# Substitutions in a nanobody against an S4 domain protein

The target is an RNA-binding S4 domain-containing protein from Alphaproteobacteria.

Target sequence: MKPGKTRADVALVDRGLVESRAKAQALLMAGQVFSKEARITKAGQMIGDDQPLRCAASPIHGFPGVG

Starting nanobody, numbered sequentially along the chain: DVQLVESGGGLVQAGGSLRLSCAASGFTFKYYAMYWGRQAPGKGREWVSGIMPDGSSTAYASSVKGRFTISRDNAKNTLYLQMNNLKPEDTALYYCVKNGVSDSDDEEYKEPSLYWGQGTQVTVSS

A model of the two together, with the target as the first chain:
């Protein structure tokens, strides 16, 4: 596996922060996603493996992407 | 390689308690939400509990709410499930679960899959 960068919308789903890529894109466009204090606004912004992400999200009920 | 190794299961009388552990490796544990799942005999896999990467938010299936507590220690790369007031219907193989990495070889997005550990058996006798 190459260490790499991942699109912000994909990284949010992969890390289990949001339940779907569509939801991730909506949160990014709404300005509700951050890396530390820096706002992340573009779905295609590349996120490093060691780059923190956070967003204000409700507790996840069920496995992400499954309901 | 992602590895999830569960432990702490066993045989316990109804009303008893167990604490499950999951040792995680092969990824940056503190950046991922983590989950417990279980599979009872003759049934499908069931989501039990989830916890956000920093431990700030947790969620539970209605059948275990108030009895089970999920927690994590990011310094030790370990996920926990404290199970109190166990009932015979809690008998199952319990799995530590992680959302999968979707980017395996290129820029094209793939839908993420779930990584499941090998499981630890919990048996609750009446």

All structures and binding effects are computed predictions, not measurements.

## 1. T28H/Y32E

Versus the starting design, the T28H/Y32E variant is predicted to bind about equally well. In CDR1, T28 grazes target D49 and D50, and Y32 rests against target D14 and R15. Neither replacement holds a steady contact, but the binder adopts a different pose, which may offset the loss. The starting design is kept.

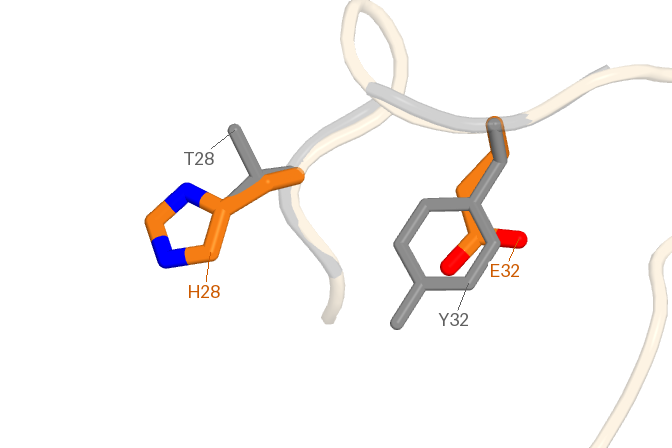
T28H/Y32E with the old binder laid onto the new pose, old side chains gray and new ones orange; target residues, blue in other close-ups, are too distant to draw. The close-ups each come from a single predicted structure, whose polar contacts are dashed; a bond that most other predictions lack is treated as absent in the text.

## 2. T28I/M52Y

With T28I/M52Y, predicted binding comes out stronger than for the starting design. I28 packs against target D50, which threonine only brushes. In CDR2, M52 touches target L17 and I60, whereas Y52 keeps I60 and hydrogen-bonds to the backbone of target S58. Either substitution could account for the gain, and both are carried forward.

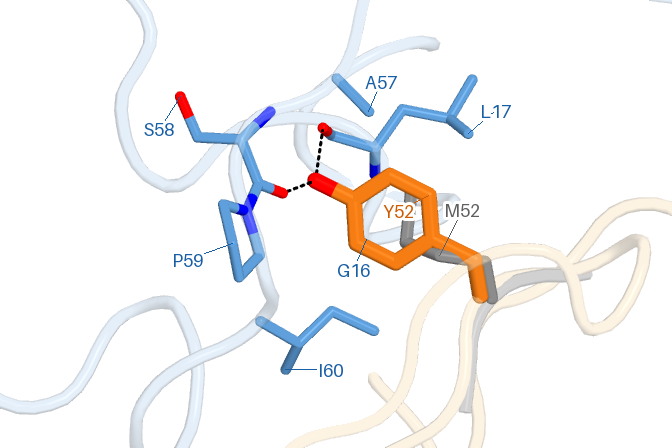
M52Y beside target L17, S58, P59 and I60.

## 3. I28D/Y32V

I28D/Y32V against the best design so far: weaker predicted binding. D28 only skims target D49 and D50, whose like charges may repel it. The smaller V32 reaches target R15 but no longer D14. The two effects cannot be separated, and neither substitution is kept.

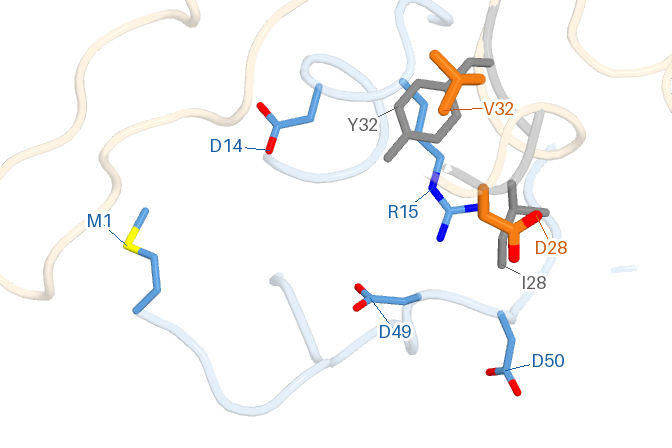
I28D/Y32V with target D14, R15, D49 and D50.

## 4. Y31I

Versus the best design so far, Y31I is expected to be the weaker binder. Y31 in CDR1 lies against target R15, D50, Q51 and P52 and hydrogen-bonds to the D50 backbone. Isoleucine, shorter and without a hydroxyl, retains only R15. The bond from binder Y52 to target S58 also disappears. Y31 stays.

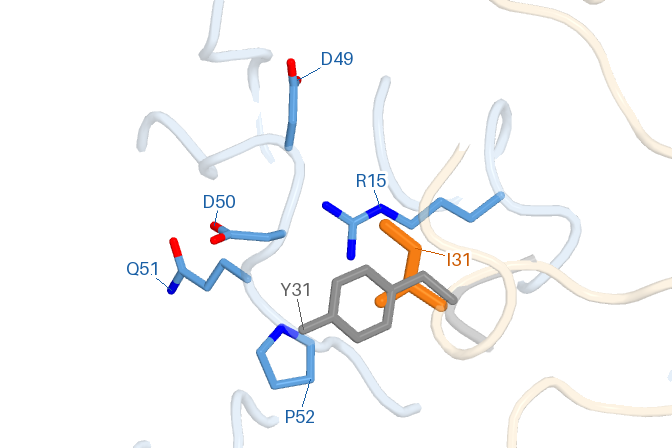
Y31I near target R15, D50, Q51 and P52.

## 5. Y31T

With Y31T, modelled binding comes out far weaker than for the best design so far. The variant cannot be placed reliably on the target, so its contacts are unknown. Threonine, like isoleucine, is probably too short to span the surface that tyrosine covers, and it is discarded.

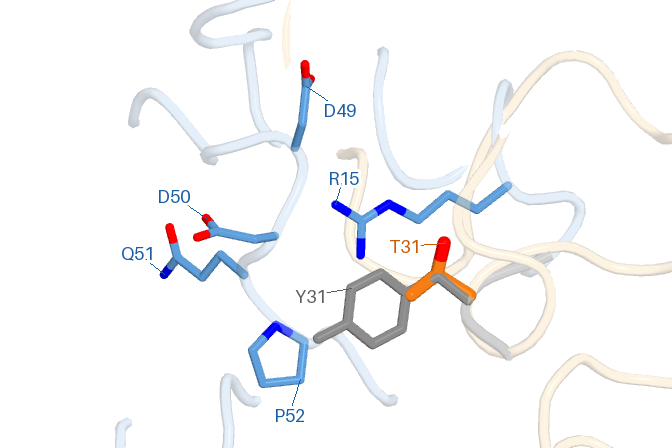
Y31T laid onto the earlier design's pose, with target R15, D50, Q51 and P52.

## 6. L114R

L114R against the best design so far: stronger predicted binding. L114 in CDR3 touches target F63, while arginine has no steady partner. The pose shifts, and framework W47 trades target H61 and G62 for a hydrogen bond to the G65 backbone. Binder Y52 loses its bond to target S58. These changes do not clearly explain the gain, but L114R is carried forward.

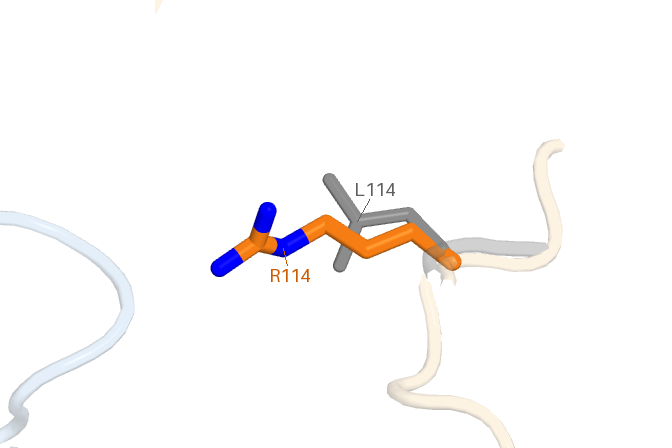
L114R with the old binder laid onto the new pose and no target residue near enough to draw.

## 7. Y52F

Versus the best design so far, Y52F is predicted to be about as good a binder. Y52 now hydrogen-bonds to the backbones of target L17 and I60. Phenylalanine lacks the hydroxyl and, in a shifted pose, packs against target L17, P59 and I60. Binder Y35 and S57 gain contacts with target I60, which may compensate. Y52 is retained.

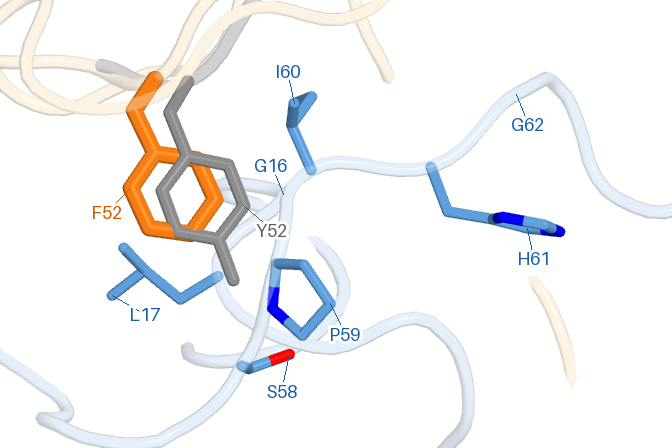
Y52F among target L17, P59, I60 and H61.

## 8. Y52L/K110Y

With Y52L/K110Y, computed binding comes out stronger than for the best design so far. L52 gives up tyrosine's hydrogen bonds and leans on target I60. In CDR3, K110 has no steady contact, whereas Y110 covers target V10, V13, D14 and R21 and hydrogen-bonds to D14.

As the pose shifts, binder E107 forms a salt bridge with target R21, and binder S102 and Y109 lose their bonds to target D14. The new ring on the helix is a plausible source of the gain, but neither substitution is tested alone. Both are carried forward.

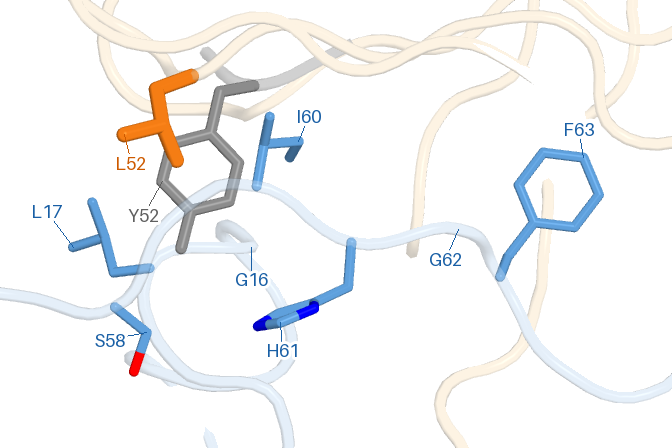
Y52L next to target L17, I60 and H61.

## 9. E111L

E111L against the best design so far: stronger predicted binding. Neither side chain at this CDR3 position steadily touches the target, so the effect is probably indirect, through loop shape or reduced negative charge. Binder Y32 gains a hydrogen bond to target D14, and binder N99 gains one to the D14 backbone, while the E107 salt bridge is lost. E111L is carried forward.

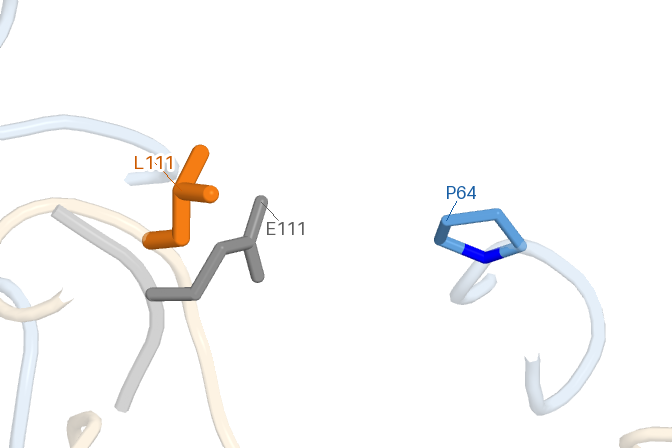
E111L with target P64.

## 10. Y32L

Versus the best design so far, Y32L is expected to be a much weaker binder. Leucine stays against target R15 but loses tyrosine's packing and hydrogen bond with D14. Binder N99 and G100 also lose their bonds to the D14 backbone, suggesting that in this pose Y32 supports a wider polar network. Y32 stays.

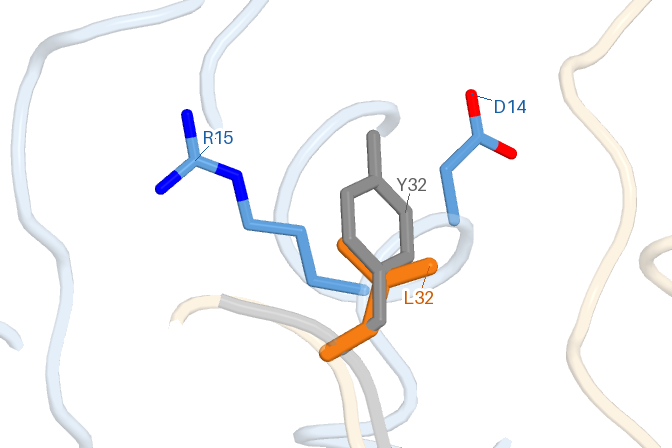
Y32L beside target D14 and R15.

## 11. Y32E/Y109D

With Y32E/Y109D, predicted binding comes out far weaker than for the best design so far. Beforehand, Y32 bonds to target D14 and Y109 in CDR3 grazes target R21. Afterwards, no reliable pose emerges. Added negative charge near D14 may be unfavorable here, but Y32E is tolerated in variant 1, in another background and pose, so it cannot be singled out. Neither substitution is kept.

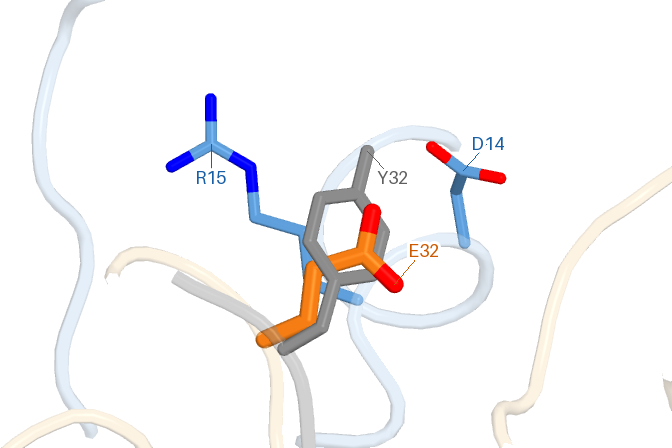
Y32E with target D14 and R15.

## 12. G100I

G100I against the best design so far: weaker predicted binding. G100 in CDR3 makes a backbone-to-backbone hydrogen bond with target D14, which isoleucine hardly reaches. Binder Y32 loses its bond to D14, although binder Y110 gains one. Glycine may permit a loop shape that a branched residue resists, and it is retained.

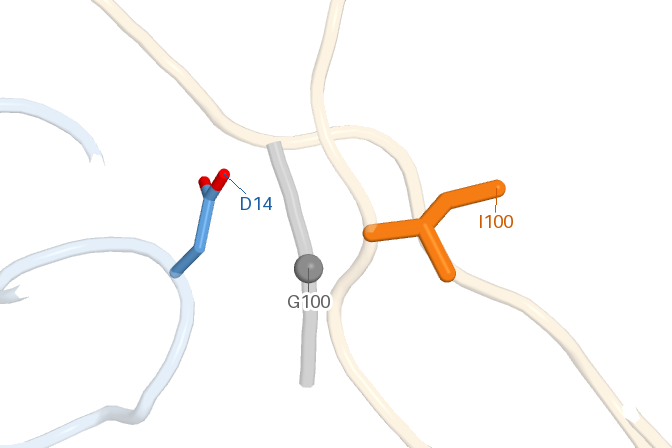
G100I next to target D14.

## 13. F27A

Versus the best design so far, F27A is predicted to be the weaker binder. Neither residue steadily touches the target, so contacts do not explain the result. The phenyl ring may support CDR1 from within. F27 stays.

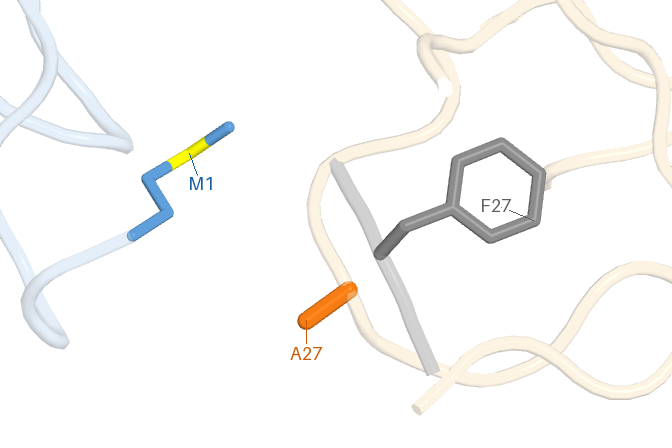
F27A with target M1.

## 14. N99L

With N99L, modelled binding comes out far weaker than for the best design so far. N99 in CDR3 hydrogen-bonds to the backbones of target V13 and D14 and packs against R15 and G16. Leucine touches target P64 instead, and binder Y32 and G100 lose their bonds to target D14. The two side chains are similar in size, so the amide probably matters most. N99 stays.

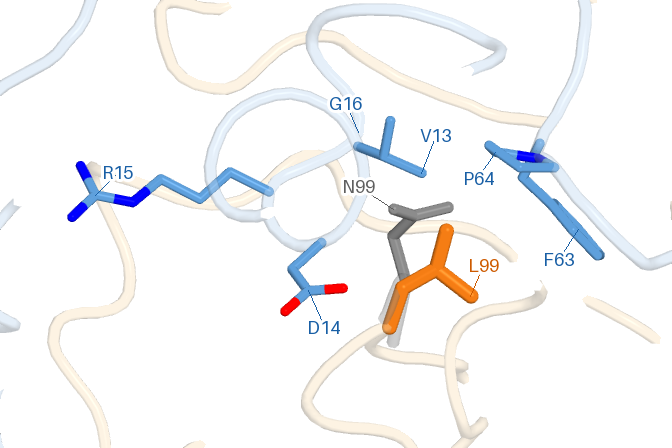
N99L with target V13, D14, R15, G16 and P64.

## 15. V101L

V101L against the best design so far: weaker predicted binding. V101 in CDR3 sits against target V13 and D14, and its backbone hydrogen-bonds to D14. Leucine also reaches target V10 but loses that bond, apparently a poor trade. V101 stays.

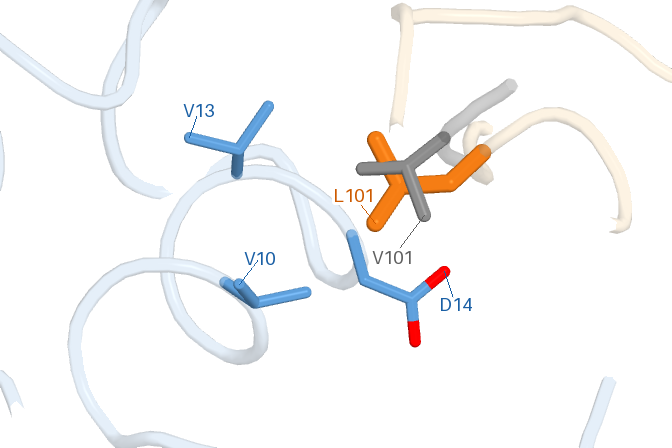
V101L beside target V10, V13 and D14.

## 16. V101F

Versus the best design so far, V101F is expected to be a much weaker binder. Like leucine, phenylalanine adds target V10 and forfeits the bond to D14. Binder G100 also loses its D14 bond, and binder Y110 leaves target R21. Increasing bulk seems to push the loop backbone out of position, and valine is kept.

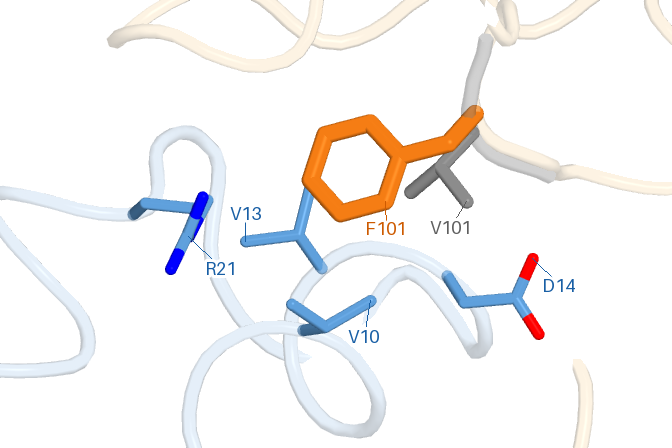
V101F among target V10, V13, D14 and R21.

## 17. Y32R/G50Q

With Y32R/G50Q, predicted binding comes out far weaker than for the best design so far. R32 preserves tyrosine's packing, forms a salt bridge with target D14 and bonds to its backbone. In CDR2, Q50 presses against target I60 and F63, where glycine only brushes I60.

However, binder W47 loses target G62, and binder S57 loses target P59 and its bond to I60. Crowding by glutamine or loss of the tyrosine ring could be responsible. Neither substitution is kept.

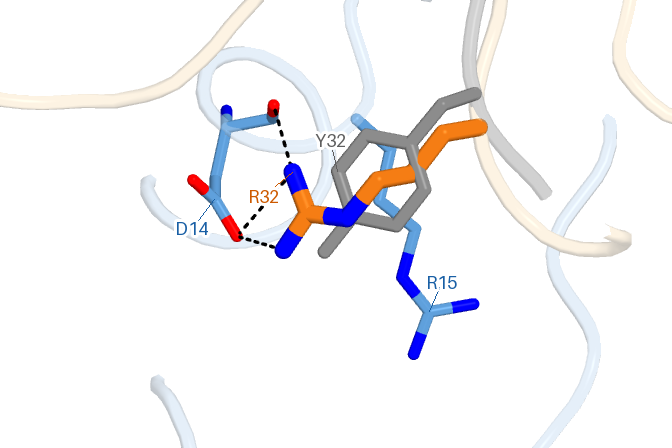
Y32R beside target D14 and R15.

## Final design and target preferences

The best design overall is variant 9, which carries T28I/M52L/K110Y/E111L/L114R. It is predicted to bind far more strongly than the starting nanobody, with a confidently modelled interface.

Final sequence: DVQLVESGGGLVQAGGSLRLSCAASGFIFKYYAMYWGRQAPGKGREWVSGILPDGSSTAYASSVKGRFTISRDNAKNTLYLQMNNLKPEDTALYYCVKNGVSDSDDEEYYLPSRYWGQGTQVTVSS

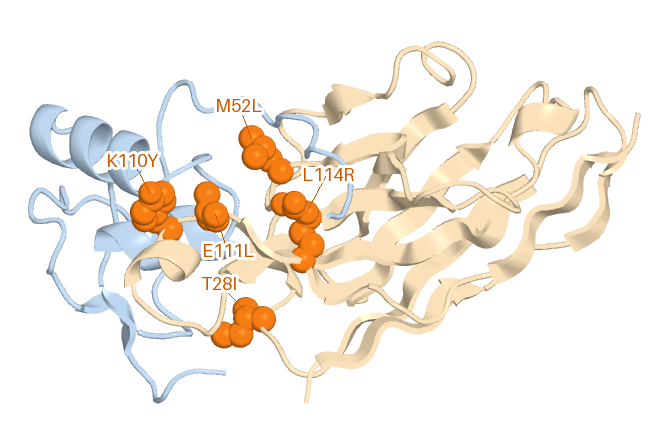
The final complex, with the target pale blue, the binder pale orange and side chains that differ from the start as orange spheres.

The predictions favor a binder that hydrogen-bonds closely to the helix end at target V13, D14 and R15. On the binder, this calls for tyrosine at 32, an amide at 99, glycine at 100 and a compact valine at 101, alongside the backbone of A33. A long aromatic side chain with a hydroxyl, Y31, spans target R15 and D50 to P52, with binder I28 beside it.

The target loop from P59 to F63 is met mostly by aromatic and hydrophobic binder residues, namely Y35, W47, L52 and W116, joined in the final model by S57 and R114. Binder position 52 accepts several largely nonpolar side chains. The predictions also favor Y110, tested only together with L52, and F27 and L111, although these last two make no steady target contact.

They disfavor shorter side chains at binder position 31, added bulk at 100 or 101, leucine at 99 and, in the final pose, replacement of Y32. Extra packing or a new salt bridge is not expected to help if it comes at the cost of the backbone hydrogen bonds that hold this pose.